# Recognizing the strands of methylglyoxal synthase

A histidine on a strand of methylglyoxal synthase lay where a strand, a helix and the tail of a 92-residue minibinder converged. All structures and binding effects described here were computed, and none was measured.

Target sequence: MVAFAREHVAFLKTCHIVATGTTGQMILDACPELSIRRLKSGPLGGDQQIGALISEGAIDALIFFVDPLSALPHDVDVKALTRLAIVYDIPMALNRATAKAVLRSQTT

Starting binder: GRPVYTFDISDPDFAREAQRVLDEAIAKGKPVVLRFLFPDGSEEYTPVRGPESKPEILRILAVLERMARNGAEDIFARWREINRGRKVIALN

Modelled complex:
Amino acid sequence: MVAFAREHVAFLKTCHIVATGTTGQMILDACPELSIRRLKSGPLGGDQQIGALISEGAIDALIFFVDPLSALPHDVDVKALTRLAIVYDIPMALNRATAKAVLRSQTT
Amino acid sequence: GRPVYTFDISDPDFAREAQRVLDEAIAKGKPVVLRFLFPDGSEEYTPVRGPESKPEILRILAVLERMARNGAEDIFARWREINRGRKVIALN
Repeated sequence: MVAFAREHVAFLKTCHIVATGTTGQMILDACPELSIRRLKSGPLGGDQQIGALISEGAIDALIFFVDPLSALPHDVDVKALTRLAIVYDIPMALNRATAKAVLRSQTT
Repeated sequence: GRPVYTFDISDPDFAREAQRVLDEAIAKGKPVVLRFLFPDGSEEYTPVRGPESKPEILRILAVLERMARNGAEDIFARWREINRGRKVIALN
């Protein structure tokens, strides 16, 4: 995530970023020029906070990188957010290639 | 990195103090970050990049003052006001 944020910082500077606690802190440390709302950490309900924003139409795109080679505690959260992205028709990316395409769609 | 100045939105003087820091940063030509603490434990990090940042930051401060005064009864309306003119990207 941090490397992706650095790569796209010129566009992300024009956005408002929403991130969960640990991810948000890592992005802030690497890219202090970004406007960021830092939510609770994932274990403390940060993904549910993102879900609430999706259901209210407050999220334009969701980027949630998954590592399929790791036994992740996030698998349930990814499925829940994927369901909401489908229901509310929000662009969603699970990897860097798709995330690049998604961000490009938001530049207009 | 950049200096970070922290303001609790429950402090009745938070907006005045934030504006003072904003104006000083612009006058000195020194980029800073304004960090706002919310009662729900979330945090807002707003960069001051230069004089061009002032209109947006003053608008955000006005919204945050209304949220603090009204107890955030309409969180989503205030969220839309903060995000006006910007895409909202969730990164996780």

This target residue, His16, sat between two stretches of backbone pairing. The binder's third strand paired with target Ile36 and Arg38, while its fourth ran between the target strands carrying Val18 and Ile63. Each candidate was compared with the baseline, the best design up to that point.

## The rim and the approaches to target His16

With Pro47Ile in the third strand and Lys87Glu in the loop before the fourth, predicted binding got far worse. Pro47 had rested against target Glu33, Leu34 and Ser35, and Lys87 against target Asp60. Repulsion from that aspartate was plausible, but the complex could not be modelled reliably enough to assign blame.

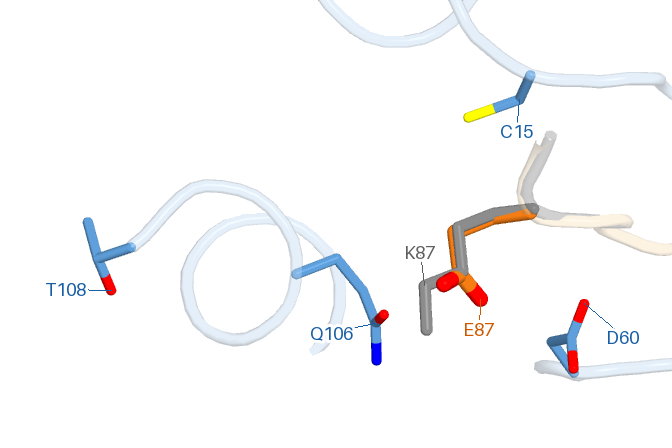
Lys87Glu near target Cys15, Asp60 and Gln106, with the old side chain gray, the new one orange and target residues blue. Each close-up shows one of several predicted models, with close polar atoms joined by dashes; only those that persist from model to model count as bonds in the text.

The Arg2Trp variant was a stronger predicted binder and became the baseline. Both side chains at this loop position lay against target Pro32 and Glu33, and binder Val33 now reached Pro32 too. The flat indole may have suited the nonpolar proline ring.

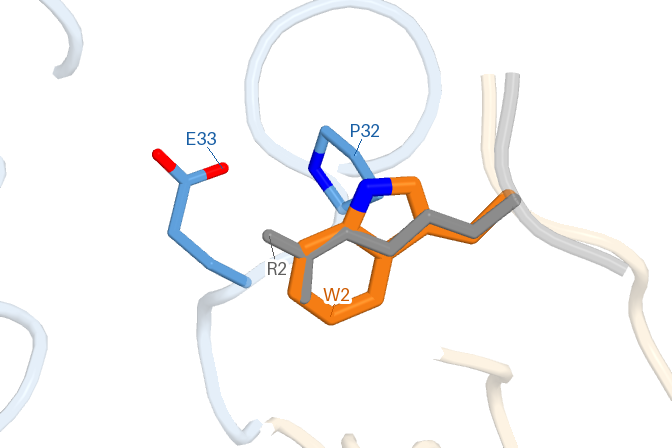
Arg2Trp beside target Pro32 and Glu33.

Against the baseline, Arg78His with Asn83Ser, both in the third helix, was computed to be stronger, and both edits were kept. Position 78 made no lasting target contact, while serine preserved asparagine's hydrogen bond and packing with target His16. Binder Arg49 and Arg86 gained packing against target Glu33 and Thr14, respectively, but neither edit could be credited alone.

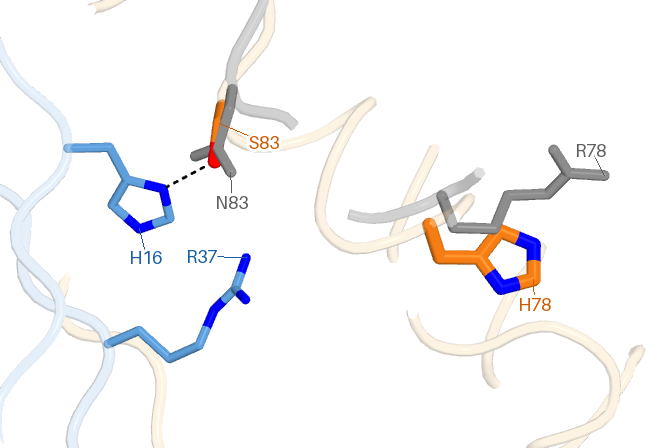
Asn83Ser and Arg78His with target His16 and Arg37.

With Ile89Met in the fourth strand, the binder's modelled hold was essentially unchanged. Methionine still met target Cys15 and additionally reached Ala61. Backbone hydrogen bonds to target His16 and Val18 persisted, perhaps mattering more than side-chain shape. Isoleucine stayed.

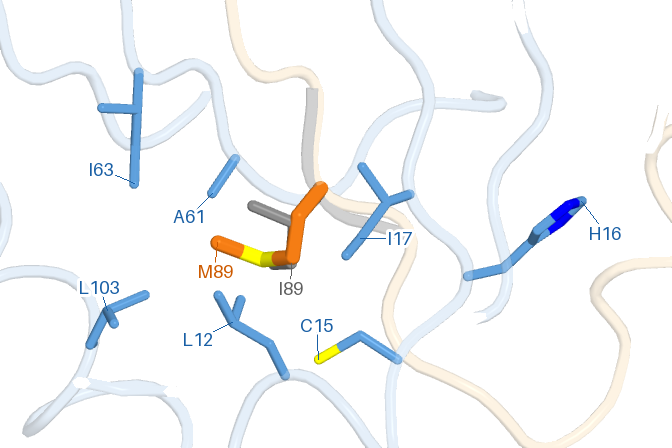
Ile89Met among target Cys15, His16 and Ala61.

The complex bearing Val33Ala, in the second strand, was predicted to be about as tight as the baseline. The shorter side chain lost target Pro32, but binder Tyr45 gained packing and a hydrogen bond there, possibly compensating. Valine was retained.

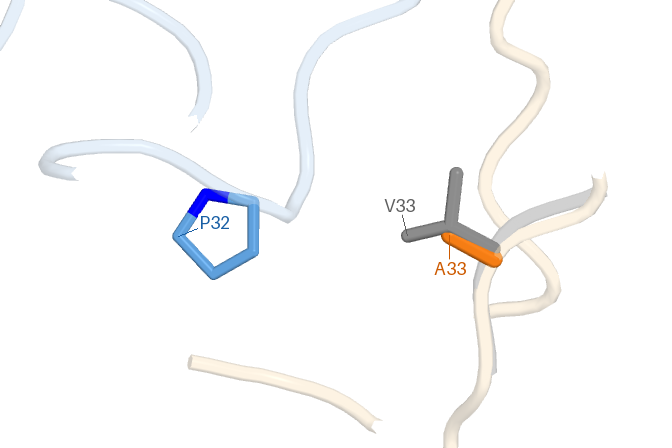
Val33Ala near target Pro32.

When it came to Pro47Ala with Arg86Glu, computed binding got far worse. Alanine gave up target Leu34 and Ser35. In the loop, glutamate lost arginine's hydrogen bond to target Ser35 and its packing against Thr14 and His16. Both edits thinned the same patch, so either could have been responsible.

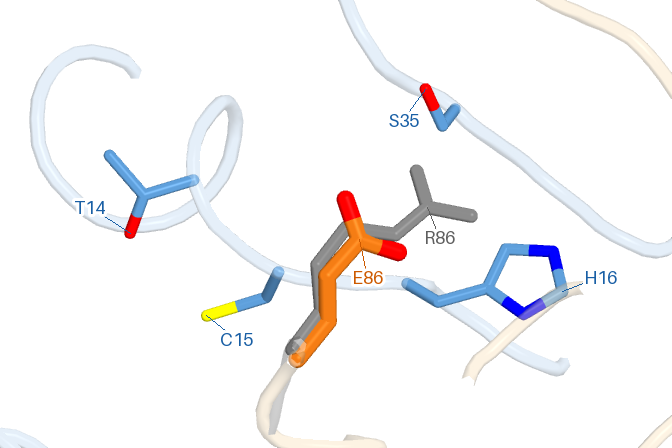
Arg86Glu with target Thr14, Cys15, His16 and Ser35.

## Between target His16 and Arg37, and along the helix

The Glu44Tyr and Lys87Leu variant was much like the baseline in predicted binding and was not kept. On the third strand, tyrosine traded a hydrogen bond to target His16 and a salt bridge to Arg37 for packing against Ile36. Leucine stayed against target Asp60 and reached Gln106. Gains and losses may have cancelled.

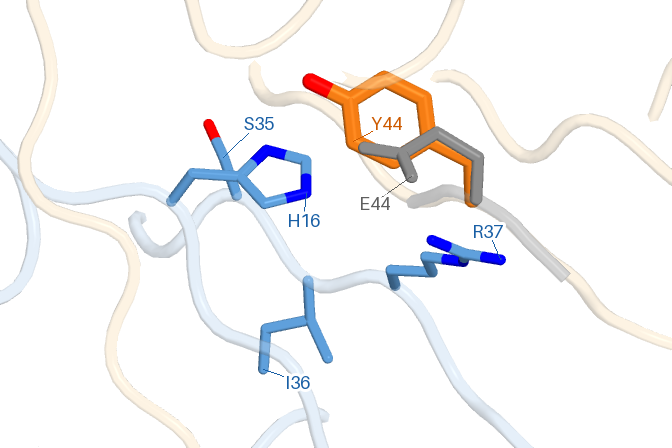
Glu44Tyr beside target His16, Ile36 and Arg37.

Compared with the baseline, Glu44Phe with Thr46Lys was predicted to bind more strongly, and both edits were carried forward. Phenylalanine surrendered glutamate's polar bonds but spread across target His16, Ser35, Ile36 and Arg37. Further along the strand, lysine hydrogen-bonded to target His16 and Ser35, where threonine had made no persistent contact. The pair seemed to divide the work of packing and hydrogen bonding.

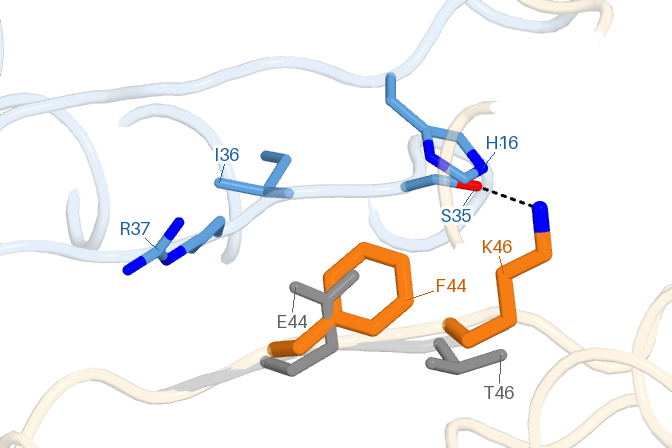
Glu44Phe and Thr46Lys with target His16, Ser35, Ile36 and Arg37.

With Arg80Asn in the third helix, the expected hold stayed about the same. A hydrogen bond to the backbone of target Glu56 gave way to a glancing contact with Ala58, suggesting that the bond contributed little. Arginine remained.

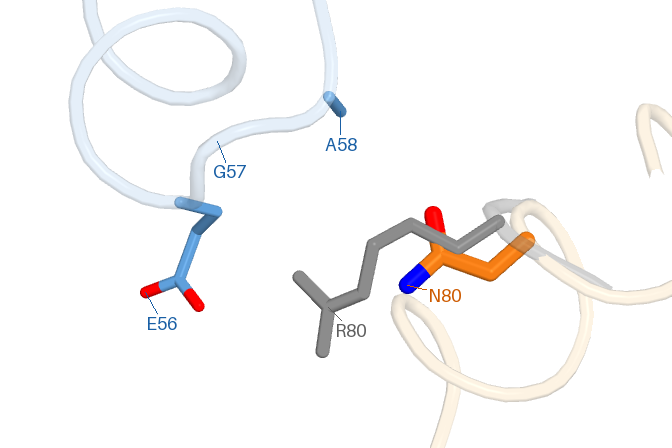
Arg80Asn near target Glu56, Gly57 and Ala58.

The complex bearing Phe44Met was predicted to be looser. Methionine only grazed target Ile36 and Arg37, and binder Lys46 and Ser83 both lost their hydrogen bonds to target His16. The rigid ring had probably filled this surface and helped organize its polar neighbours, as a flexible chain could not.

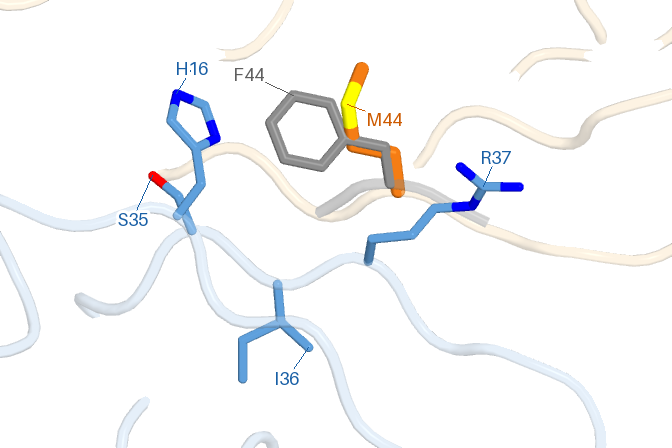
Phe44Met beside target His16, Ser35, Ile36 and Arg37.

## The terminal strand and the flanking contacts

For Leu91Phe in the fourth strand, modelled binding stayed about where it was. The ring kept leucine's contacts with target Met1, Ile17, Ile27 and Ile63 and added Phe4 and Leu12, while the backbone gained a bond to target Thr20. This hydrophobic pocket apparently accepted extra bulk without rewarding it, and leucine stayed.

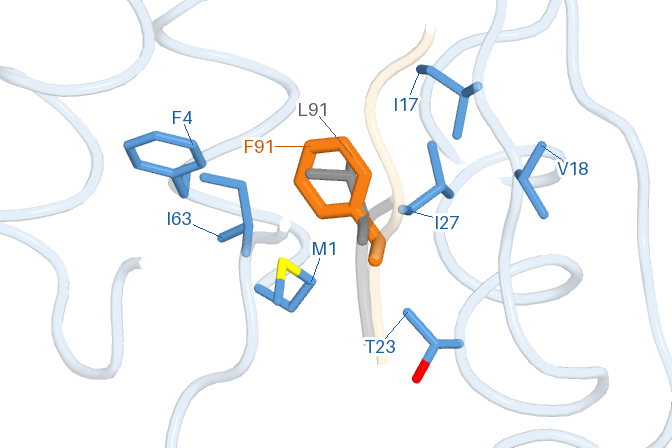
Leu91Phe among target Met1, Phe4, Ile17, Ile27 and Ile63.

The variant with Glu56Gln, in the binder's second helix, and Lys87Glu was a weaker predicted binder. Glutamine turned a faint contact with target His16 into a hydrogen bond. Glu87 kept its backbone bond to that histidine but placed a negative charge beside target Asp60, the likelier source of the loss, although the edits were not separated.

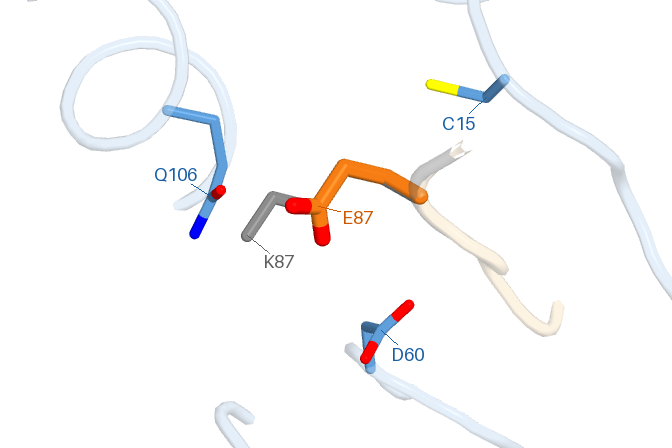
Lys87Glu near target Cys15, Asp60 and Gln106.

Against the baseline, Trp2Leu with Ser83Asn was computed to be roughly equivalent and was not adopted. Leucine left target Glu33 and merely brushed Pro32, while asparagine kept the hydrogen bond to target His16 without the packing. The contacts did not explain why replacing two previously adopted residues cost so little.

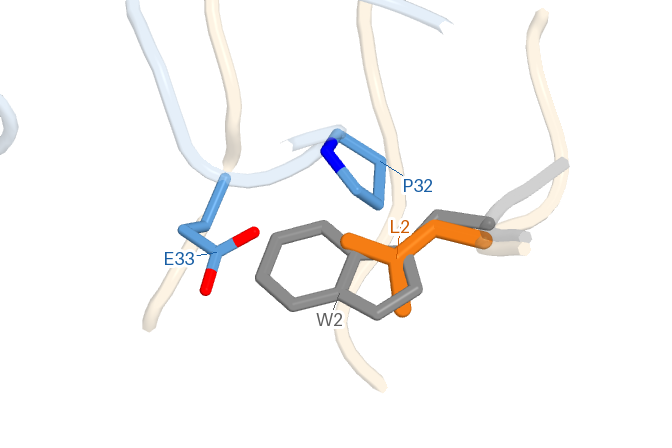
Trp2Leu beside target Pro32 and Glu33.

With Val33Ala and Phe44Arg, the predicted hold loosened greatly. Alanine lost only a marginal contact with target Pro32. Arginine abandoned the ring's packing against target His16, Ser35 and Ile36 and brought positive charge next to Arg37, while binder Ser83 lost its bond to the histidine. Repulsion and lost packing plausibly combined, though alanine may have contributed.

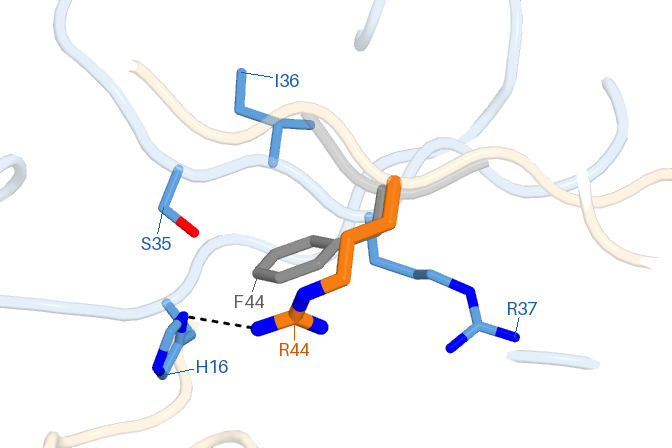
Phe44Arg with target His16, Ser35, Ile36 and Arg37.

The complex bearing Trp2Leu and Ala90Ile was modelled as looser. Leucine had no stable contact with the target. In the fourth strand, isoleucine kept the backbone pairing and added target Val18 to alanine's contacts with Ile59 and Leu62. Contacts shifted elsewhere, so its branched bulk may have disturbed the fit, but its effect was not isolated.

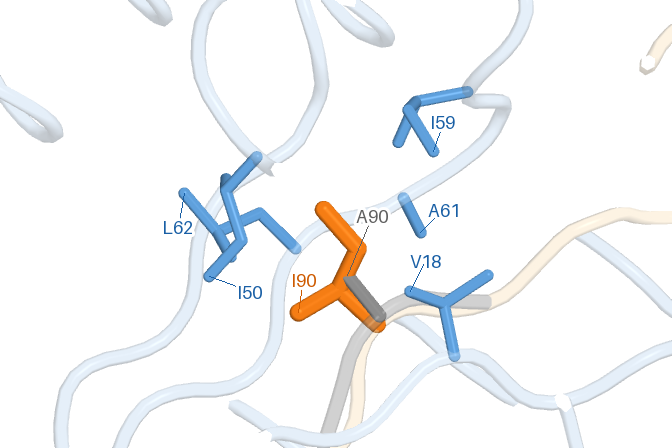
Ala90Ile among target Val18, Ile59 and Leu62.

## The third strand and the surrounding loops

When it came to Trp2Pro with Ser42Ala, predicted binding hardly moved, and the baseline stood. Proline retained target Pro32 but not Glu33. On the third strand, alanine lost serine's hydrogen bond to target Arg37 and its contact with Leu39, only skimming Arg38. Both positions appeared tolerant in this setting.

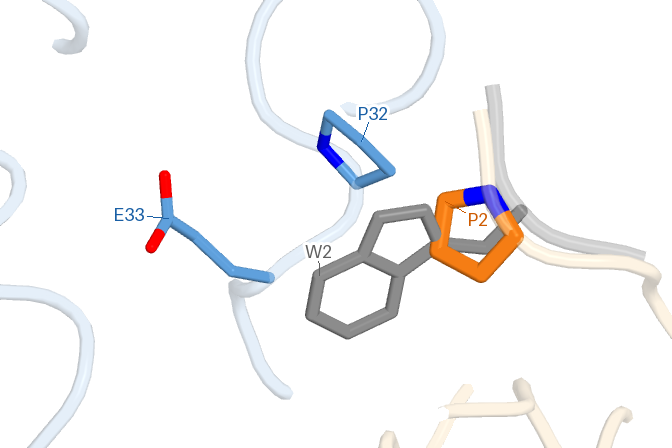
Trp2Pro beside target Pro32 and Glu33.

The Phe44Glu and Arg80Tyr variant was a weaker computed binder. Tyrosine preserved the bond to the backbone of target Glu56 and added packing against Ala58. Glutamate recovered its polar bonds to target His16 and Arg37 but left Ser35 and Ile36, and binder Lys46 lost its bond to the histidine. A complementary charge seemed a poor substitute for the ring.

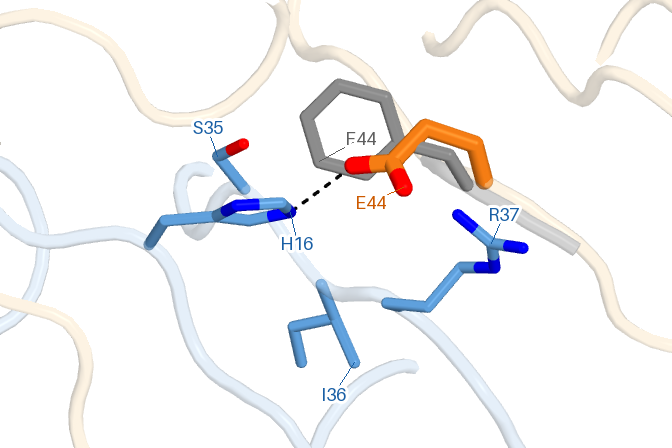
Phe44Glu with target His16, Ser35, Ile36 and Arg37.

Set against this baseline, Val33Ala alone was predicted to be weaker, although it had been neutral earlier. Its light contact with target Pro32 vanished, and binder Phe76 shifted from target Ala52 and Glu56 to Gln49. Binder Arg35 also approached the like-charged target Arg38. The small local loss hardly explained the result, which suggested an indirect effect.

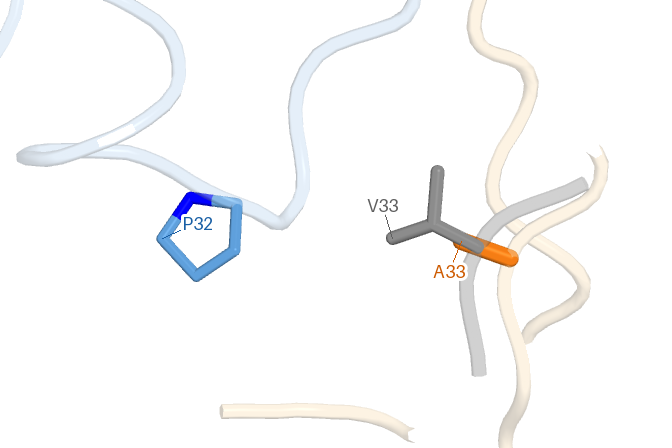
Val33Ala near target Pro32.

With Lys87Ser, the modelled hold loosened. The backbone bond to target His16 survived, but serine no longer lay against Asp60. Since uncharged leucine had kept that contact and been tolerated in a paired edit, reach may have mattered more here than positive charge.

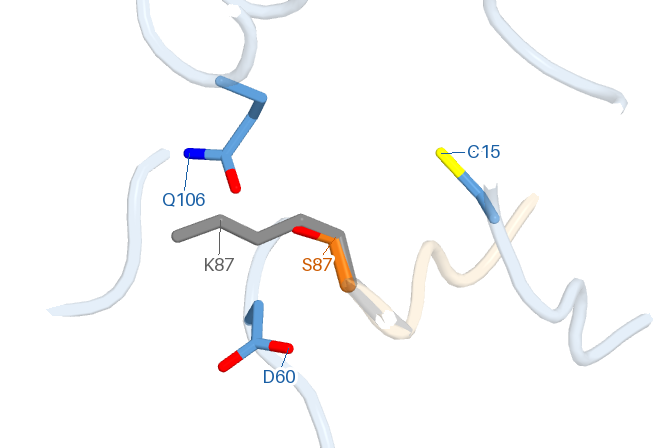
Lys87Ser near target Cys15, Asp60 and Gln106.

## The interface as a whole

The best design carried Arg2Trp, Glu44Phe, Thr46Lys, Arg78His and Asn83Ser, and its predicted binding was far better than that of the starting binder.

Final binder: GWPVYTFDISDPDFAREAQRVLDEAIAKGKPVVLRFLFPDGSEFYKPVRGPESKPEILRILAVLERMARNGAEDIFAHWREISRGRKVIALN

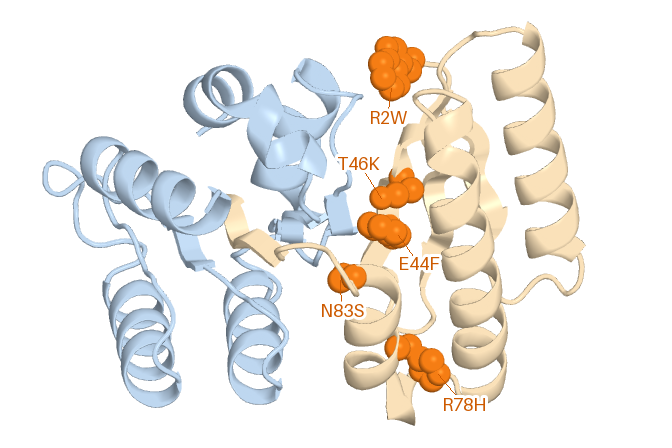
The final complex, with the target pale blue, the binder pale orange and side chains that differ from the start as orange spheres.

The predictions favored a binder that paired its backbone with the target at positions 43 and 45 and from 87 to 92, while surrounding target His16 with side chains. The preferred arrangement put the ring of binder Phe44 across target His16 and Arg37, with Trp79 packed nearby and hydrogen-bonding partners at binder positions 46 and 83. Binder position 87 did best with a long, nonacidic side chain. Hydrophobic residues at 89 and 91 sufficed without extra contacts, and tryptophan at 2 helped initially but later appeared replaceable.

The predictions disfavored methionine at binder position 44, serine at 87 and, in the final setting, alanine at 33. On the less certain evidence of paired edits, they also argued against either charge at 44, acids at 86 or 87, added bulk at 90 and the replacement of Pro47.